Mutating an antibody Fv against an FF domain-containing protein

Target, an FF domain-containing protein from Clupeocephala (possibly a single domain of it): MKEEHKEKQSKLLQAKDQYRKLLEESKITSRSTFKEFCDKYGRDQRFKQVLKKNDQEHFFNQFINVLKKRDKENRMRLRKMR

Starting heavy and light variable domains, each numbered sequentially: VH: QVQLQESGPGLVKPSETLSLTCTVSGGSINLRLDYLGWIRQPPGKGLEWIGSIFGNGITAYNPSLKSRVTISVDTSKNQFSLKMNSMTAADTAVYYCAREREHPDLNSDDDTPELQKYWGQGTLVTVSS VL: QSALTQPPSVSGAPGQRVAISCTGSSANIGAGNPVHWYQQLPRTAPKLLIYGNSNRKSGVPDRFSGSQSGTSASLVITGLQPEDEADYFCQSDDDTGVIEVFGTGTKVTVL

Co-folded model of the target and the binder:
């Protein structure tokens, strides 16, 4: 019971880390949609090993939020430099 | 694991141009996420920021160096570069490249993602006749 | 252009507490820019210890803590260990948020 739970959690963390690496290597922008990402990368093993579609979409949306935050910060910095 | 490695000449003559390249391995450059920078440290002294490139090609430079510094990136080679004109003895230093990136925590809704800042090992550049 | 001011050195015996100040201005720390702290062991590149004023990097012992108030920041090392002997630098940004401003550096000596 404890050994099974610990092993399952470890595999989930590995899958999340690999999915994050796929997102970082992709050329998506803050305007990219989950559908567009699935169409392009849905066959990638790092995508597929996140078994639940809700998790795939949730992780994608978390990453989009990071991109949006970074885009906003860069626009503010560019304006201040001018 | 991401690693950065500086390459370029260790000796530069006064008035000449320094060219350094930073090669990133173990991960890809992503200018939407990355702040890619150059920092130098004269022997036995503190750290001085030279400049950075970010936001899909926006550059910012230390005002005291701005007139003679250019930073560029080549994403296809996973490299970014420093060019510094009109070198003098005062420019003798260890030169570091660095990549700063915020990592989202995919396991939680935490508002404070962990900052990654990886530095190259540094390369000594001596300006001497 | 202006460096953040740090004491040149601090020292303590093993197990003691040392504090390193990082004094800035309204143009950097006082503009709301976060403070980061780096440890630099001899002949090595700096390593990030503390980011965003007070967040420890993964793997950094909890005897390291950071804080910020007004235009200044502080790094505190409790339970000082021989391996903590190094140079420590603070870093923030200018009021644009893109020009990096480093502290002058503090050598920590373990007696």
């Amino acid at each position: 019971m404890k050994e099974e739970h610990k092993e399952k959690q470890s595999k989930l963390l590995q899958a999340k880390d690999q999915y994050r690496k796929l997102l970082e290597e992709s050329k998506i922008t803050s305007r990219s949609t989950f559908k567009e990402f699935c169409d392009k990368y849905g066959r990638d093993q790092r995508f597929k090993q996140v078994l639940k579609k809700n998790d795939q979409e949730h992780f994608f949306n978390q990453f989009i939020n990071v991109l949006k935050k970074r885009d906003k910060e860069n626009r503010m910095r560019l304006r201040k430099m001018r | 694991q991401v690693q950065l490695q500086e390459s370029g000449p260790g000796l530069v003559k006064p008035s000449e141009t320094l060219s350094l390249t930073c090669t990133v391995s173990g991960g890809s450059i992503n200018l939407r996420l990355d702040y890619l920078g150059w920092i130098r440290q004269p022997p036995g002294k503190g750290l001085e920021w030279i400049g950075s490139i970010f936001g899909n090609g926006i550059t910012a430079y230390n005002p005291s160096l701005k007139s003679r510094v250019t930073i560029s990136v080549d994403t296809s080679k996973n490299q970014f570069s420093l060019k510094m004109n009109s070198m003098t003895a005062a420019d003798t230093a260890v030169y570091y490249c660095a990549r700063e990136r915020e990592h989202p925590d995919l396991n939680s809704d935490d508002d404070t993602p962990e900052l990654q800042k990886y530095w190259g090992q540094g390369t000594l550049v001596t300006v001497s006749s | 252009q202006s460096a953040l001011t740090q004491p040149p050195s601090v020292s303590g015996a093993p197990g003691q507490r040392v504090a390193i100040s990082c004094t800035g201005s309204s143009a950097n720390i006082g503009a709301g820019n976060p403070v980061h702290w780096y440890q630099q062991l001899p002949r090595t590149a700096p390593k990030l210890l503390i980011y965003g004023n007070s967040n420890r990097k993964s793997g950094v012992p909890d005897r390291f803590s950071g804080s910020q108030s007004g235009t200044s920041a502080s790094l505190v090392i409790t339970g000082l260990q021989p391996e903590d002997e190094a140079d420590y630098f603070c870093q923030s940004d200018d009021d644009t948020g893109v020009i990096e401003v480093f502290g002058t550096g503090t050598k920590v000596t373990v007696l």

All structures and binding effects here are computed estimates, and confirming them would take experiments.

1. With heavy Arg32Thr + Thr59Lys in place, the binder is predicted to hold the target about as well as before. In CDR-H1, Arg32 rests against target Thr29, whereas the shorter threonine lies against target Leu67, so one packing contact may simply replace another. Position 59, in CDR-H2, only grazes target Met81 as either threonine or lysine. The starting design remains the template.

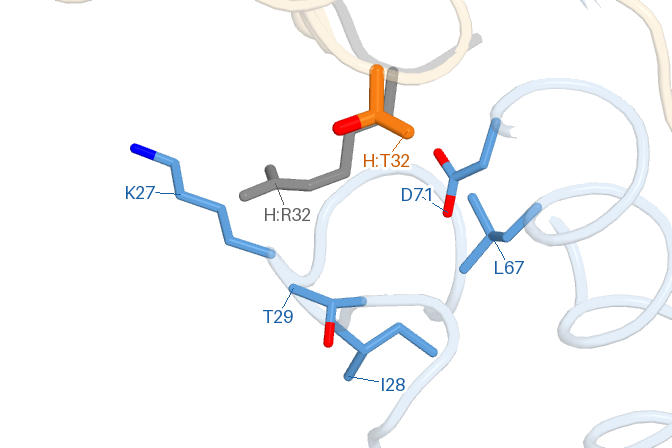
Heavy Arg32Thr near target Thr29 and Leu67, with the old side chain in gray, the new one in orange and target residues in blue. Dashes in these pictures mark polar contacts in a single prediction; the text follows the consensus of the predictions, so the two can differ.

2. Mutant: heavy Leu33Asn; predicted classification: strongly affinity-reducing. In the template, this CDR-H1 leucine sits against target Phe63 and Leu67. The variant cannot be placed on the target with confidence, so its contacts are unknown. Asparagine is close to leucine in size but carries a polar amide, which probably suits these two hydrophobic partners poorly. Leu33 stays.

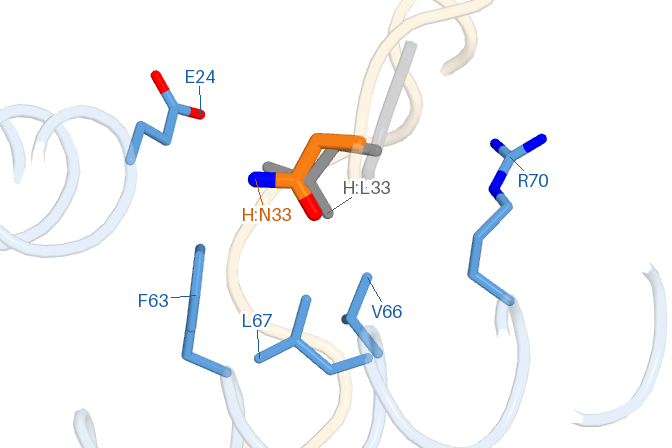
Heavy Leu33Asn laid onto the earlier design's pose, among target Glu24, Phe63, Val66, Leu67 and Arg70.

3. The light Asp95Gly + Gly97Val variant is built from the template, and is predicted to be much the weaker binder. Both positions lie in CDR-L3, where Asp95 brushes target Lys80 and the backbone of Gly97 hydrogen-bonds to target Arg77. No reliable binding pose emerges for the variant. A branched valine could crowd the backbone contact or forbid a conformation open to glycine, while a new glycine at 95 could loosen the loop. This step cannot separate the two effects, and neither mutation is kept.

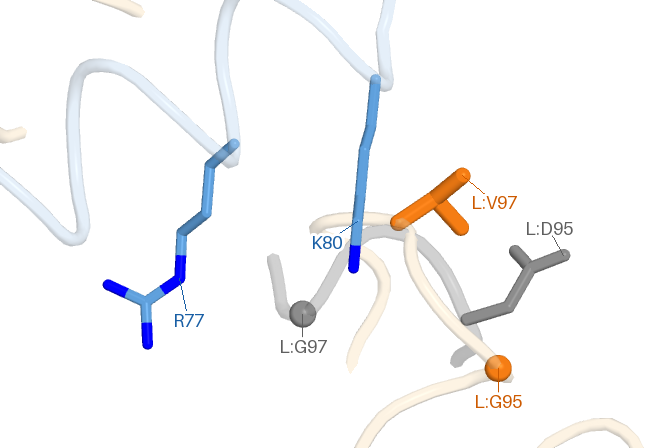
Light Asp95Gly + Gly97Val laid onto the earlier design's pose, beside target Arg77 and Lys80.

4. With heavy Asp109Ser, the binder is expected to bind much as it did. The CDR-H3 aspartate makes only glancing contact with target His58 and Gln62, and serine has no lasting contact at all. The acid appears to contribute little at this edge of the interface. The template is unchanged.

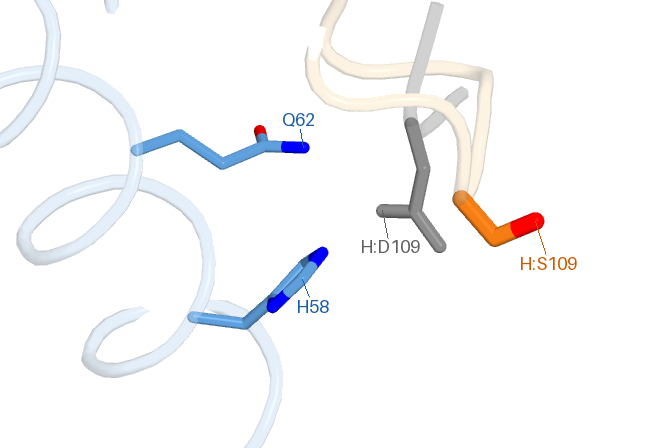
Heavy Asp109Ser near target His58 and Gln62.

5. Mutant: heavy Ser108Lys; predicted classification: affinity-neutral. Serine and lysine alike just reach target Gln62 from this CDR-H3 position. The longer, positively charged side chain finds no new partner, which fits the lack of an effect. Ser108 stays in the template.

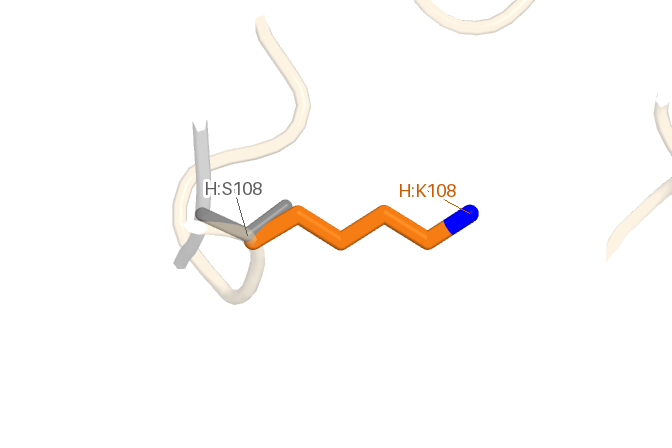
Heavy Ser108Lys, with no target residue close enough to be drawn.

6. Built from the template, the heavy Phe54Tyr variant is by far the weaker binder in the prediction. Phe54, in CDR-H2, lies against target Asn74, and with tyrosine there the binding pose is uncertain. The only addition is a hydroxyl at the tip of the ring. It may lack room or a hydrogen-bond partner, but the contacts do not establish why the loss is so large. Phe54 is retained.

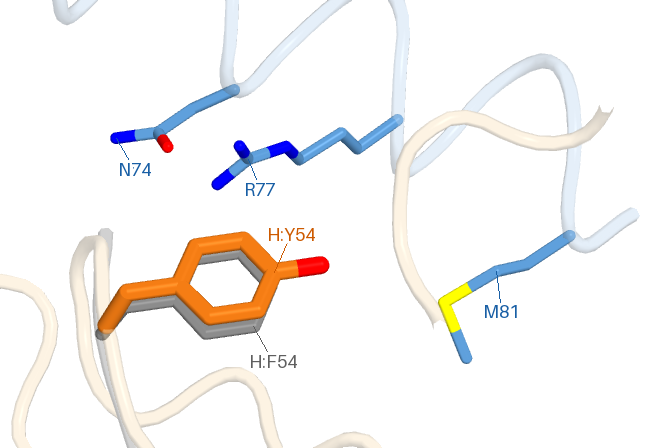
Heavy Phe54Tyr beside target Asn74, Arg77 and Met81.

7. Once heavy Asp105Ser is introduced, the binder is predicted to bind more tightly. The CDR-H3 aspartate has no persistent contact with the target, while the serine forms a backbone hydrogen bond to target Lys16. Nearby, heavy Arg101 gains packing against target Glu24, heavy Glu102 settles against target Arg70, and the backbone of heavy Pro104 hydrogen-bonds to target Arg20. Since none of these involves the serine side chain, the likely benefit is that a small, neutral residue lets the loop seat better. This variant becomes the template.

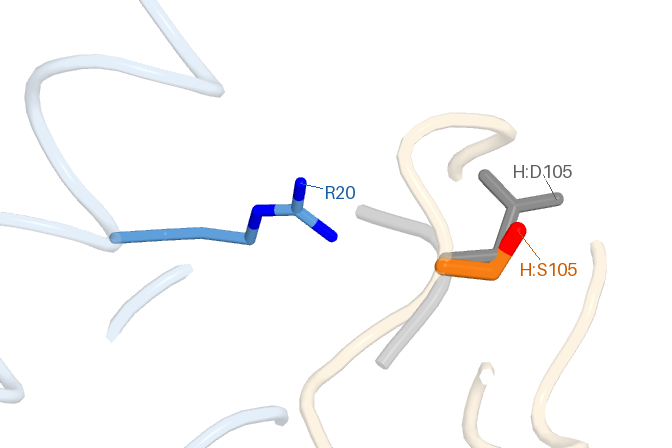
Heavy Asp105Ser near target Arg20.

8. Mutant: heavy His103Thr + Ser108Phe; predicted classification: affinity-enhancing. His103 leans on target Arg20 and hydrogen-bonds to it, whereas threonine only skims target Arg20, Glu24 and Val66. Ser108, which in the current template has a backbone hydrogen bond to target Gln62, gives way to a ring that packs against target Asp55, His58 and Phe59. Heavy Leu106 also reaches target Phe59. Against this, the contacts of heavy Glu102 with target Arg70, heavy Ser105 with target Lys16 and heavy Pro113 with target Lys69 lapse. Covering a partly aromatic patch that lysine did not engage in step 5 is a plausible source of the gain, though neither mutation is tested alone. Both enter the template.

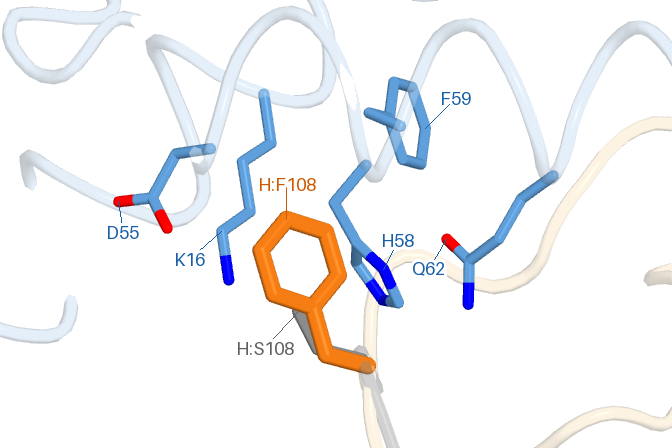
Heavy Ser108Phe among target Lys16, Asp55, His58, Phe59 and Gln62.

9. The heavy Glu102Leu variant, made from this template, is predicted to be the stronger binder. In CDR-H3, Glu102 forms a salt bridge with target Lys69 but also lies close to the like charge of target Glu73. Leucine gives up the salt bridge and packs against target Val66, Lys69 and Arg70. Heavy Tyr35 gains packing on target Arg70 and hydrogen bonds to target Asn74 and Arg77, while heavy Leu106 loses target Phe59. Lysine and arginine have long hydrocarbon stems, so together with valine they can offer a nonpolar surface. Covering it while removing the repulsion seems to outweigh the lost ion pair. Leu102 is carried forward.

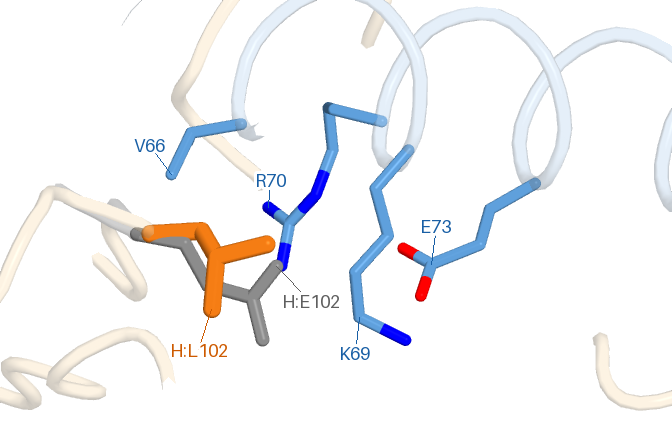
Heavy Glu102Leu among target Val66, Lys69, Arg70 and Glu73.

10. With heavy Tyr35Ser + Phe108Ile, predicted binding stays about level. Tyr35, in CDR-H1, packs against target Arg70 and Arg77 and hydrogen-bonds to target Asn74 and Arg77; serine hardly reaches the two arginines. Ile108 still covers target Asp55, His58 and Phe59, but lacks the phenylalanine's packing on target Lys16 and its backbone hydrogen bonds to target His58 and Gln62. Other contacts shift, with heavy Ile58 replacing heavy Phe54 against target Asn74 and heavy Ser105 gaining a hydrogen bond to target Gln62. Such rearrangements may offset the losses, and neither aromatic ring appears indispensable. The template keeps Tyr35 and Phe108.

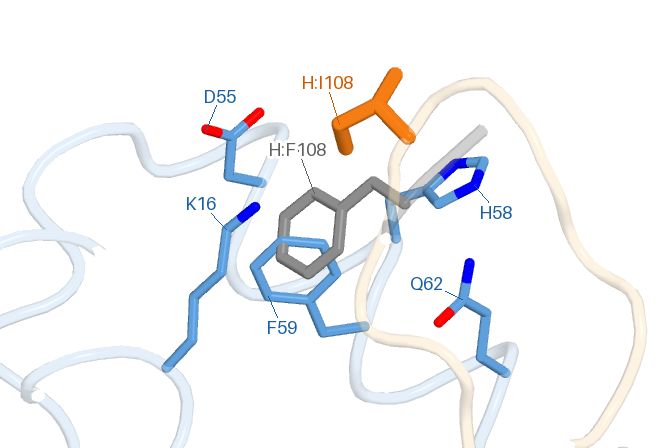
Heavy Phe108Ile among target Lys16, Asp55, His58, Phe59 and Gln62.

11. Mutant: light Asp95Ser; predicted classification: affinity-neutral. Serine brushes target Lys80 just as aspartate does, and heavy Arg32 picks up packing against target Leu67. The charge at light 95 thus seems dispensable. That points toward Gly97Val as the trouble in step 3, although glycine at 95 could behave differently from serine. The mutation is not carried forward.

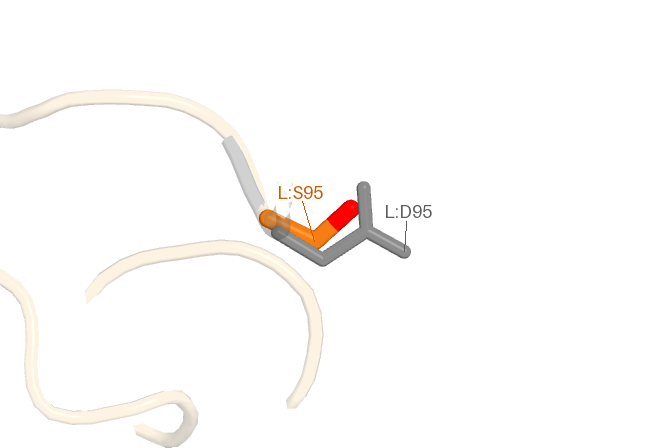
Light Asp95Ser, with no target residue near enough to be drawn.

12. The heavy Gln116Trp variant is built from the template and comes out as a far weaker predicted binder. Gln116, toward the end of CDR-H3, has only a faint contact with target Arg20, and tryptophan makes no stable one. Light Asn33 gains a hydrogen bond to target Lys80, and light Asp93 and Asp95 form salt bridges with it. However, heavy Tyr35 loses its packing on target Arg70 and its hydrogen bond to target Asn74, and heavy Arg101 no longer packs against target Glu24. The replacement may disturb the loop and shift the binder, at a cost the new ion pairs do not repay. Gln116 stays.

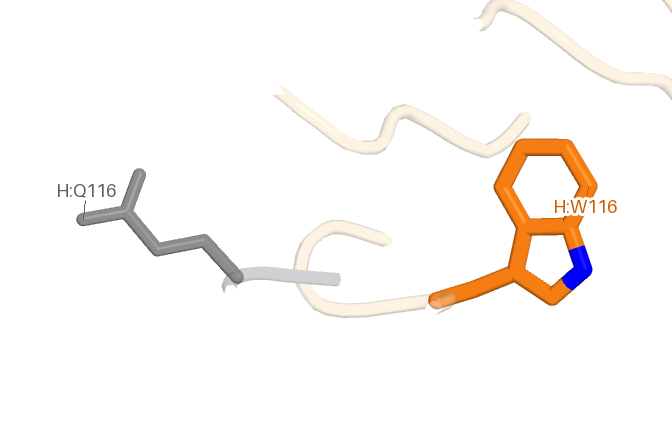
Heavy Gln116Trp with the old binder laid onto the new pose, where no target residue is close enough to be drawn.

13. With heavy Tyr35Asp + Gln116Asp in place, the binder is predicted to bind far more loosely. Asp35 replaces the tyrosine's packing and hydrogen bonds with salt bridges to target Arg70 and Arg77, while Asp116 loses the faint contact with target Arg20. CDR-H1 gains backbone hydrogen bonds, but packing is lost between heavy Arg32 and target Thr29, heavy Leu33 and target Leu67, and heavy Phe54 and target Asn74. Serine at 35 is tolerated in step 10 and tryptophan at 116 is costly in step 12, so losing Gln116 is a reasonable suspect. Burying a charge at 35 could also contribute. Neither mutation is kept.

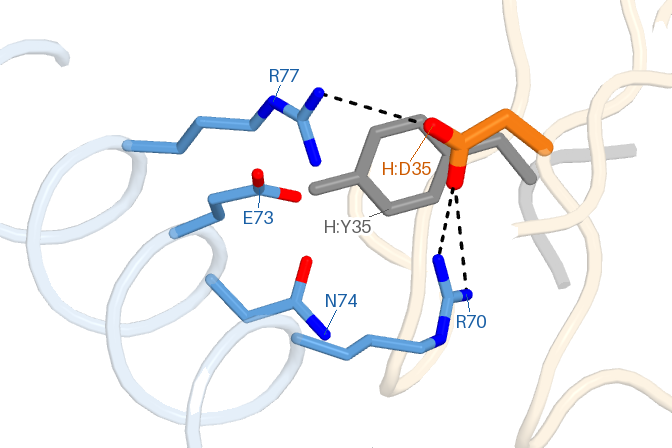
Heavy Tyr35Asp beside target Arg70, Glu73, Asn74 and Arg77.

14. Mutant: heavy Thr103Leu; predicted classification: affinity-neutral. In the current template, Thr103 rests on target Arg20 and hydrogen-bonds to target Glu24; leucine packs against both without the hydrogen bond. Heavy Ser105 regains its backbone bond to target Lys16 and heavy Phe108 reaches target Leu12. Meanwhile heavy Leu33 and Arg101 stop packing on target Glu24, and heavy Tyr35 loses its hydrogen bond to target Arg77. The gains and losses seem to cancel, and Thr103 remains.

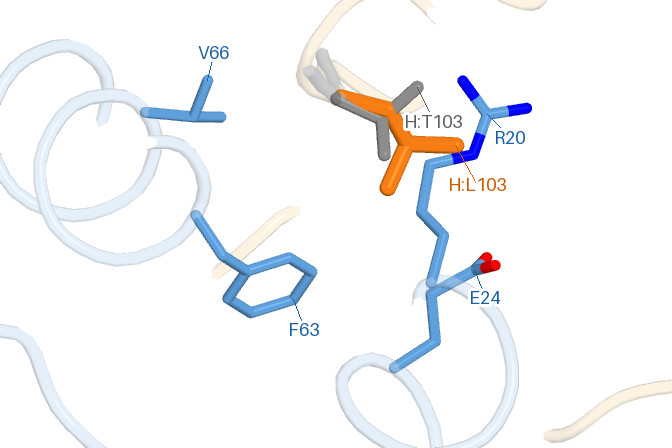
Heavy Thr103Leu among target Arg20, Glu24, Phe63 and Val66.

15. Made from the template, the heavy Asn30Tyr + Leu31Tyr variant is predicted to be the weaker binder. In CDR-H1, Asn30 hydrogen-bonds to the backbone of target Glu24. Tyr30 instead bonds to the backbone of target Ile28 and packs against target Glu24, Lys27 and Phe63. Position 31 has no regular contact as either residue, and heavy Leu33 trades target Glu24 for Val66. The added contacts do not explain the decline; two bulky rings may strain the loop, but neither can be singled out. The template stands.

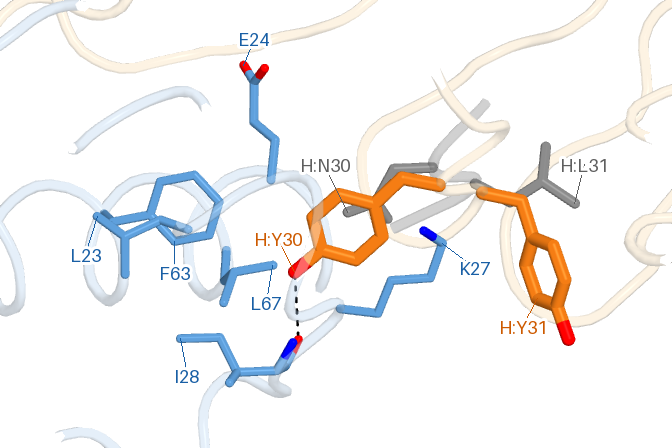
Heavy Asn30Tyr + Leu31Tyr near target Leu23, Glu24, Lys27, Ile28, Phe63 and Leu67.

The best design is the template from step 9, carrying heavy Glu102Leu + His103Thr + Asp105Ser + Ser108Phe, all in CDR-H3. It is predicted to bind far better than the starting design, with a confidently modelled interface.

Its sequence: VH: QVQLQESGPGLVKPSETLSLTCTVSGGSINLRLDYLGWIRQPPGKGLEWIGSIFGNGITAYNPSLKSRVTISVDTSKNQFSLKMNSMTAADTAVYYCARERLTPSLNFDDDTPELQKYWGQGTLVTVSS VL: QSALTQPPSVSGAPGQRVAISCTGSSANIGAGNPVHWYQQLPRTAPKLLIYGNSNRKSGVPDRFSGSQSGTSASLVITGLQPEDEADYFCQSDDDTGVIEVFGTGTKVTVL

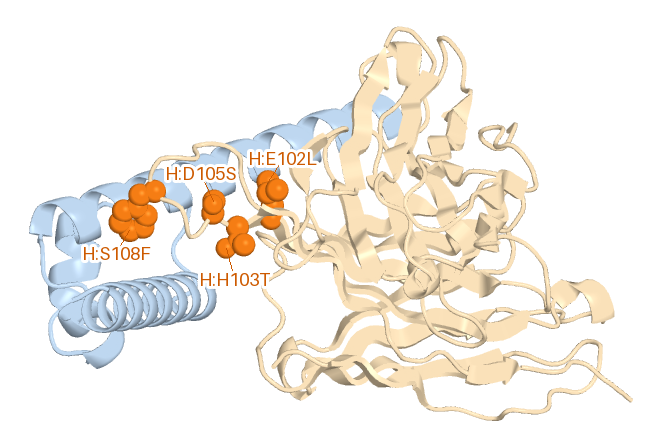
The whole final complex, with the target in pale blue, the binder in pale orange and the side chains that differ from the start as orange spheres.

For this target, the predictions favor nonpolar side chains laid along its helices, despite the many charged residues there. Heavy 33 suits leucine against target Phe63 and Leu67, and heavy 102 suits leucine against target Val66, Lys69 and Arg70. Heavy 108 appears to suit a hydrophobic residue, phenylalanine or perhaps isoleucine, over target Asp55, His58 and Phe59, with heavy Pro104 and Leu106 covering neighboring surface. Heavy 105 does better as serine than as aspartate, and heavy 103 accepts threonine or leucine.

Around this packing, the final model pairs heavy Glu100, Arg101 and Glu114 with target Arg70, Glu24 and Arg20 respectively, though these salt bridges are not tested by mutation. Heavy Tyr35 and Phe54 meet target Asn74 and Arg77, and light Gly97 and Val98 also engage target Arg77. The predictions favor keeping heavy Phe54, heavy Gln116 despite its minimal contact and, less certainly, light Gly97. They argue against a polar amide at heavy 33, an acid at heavy 102 beside target Glu73, paired tyrosines at heavy 30 and 31, and mutations that gain salt bridges at the expense of established packing.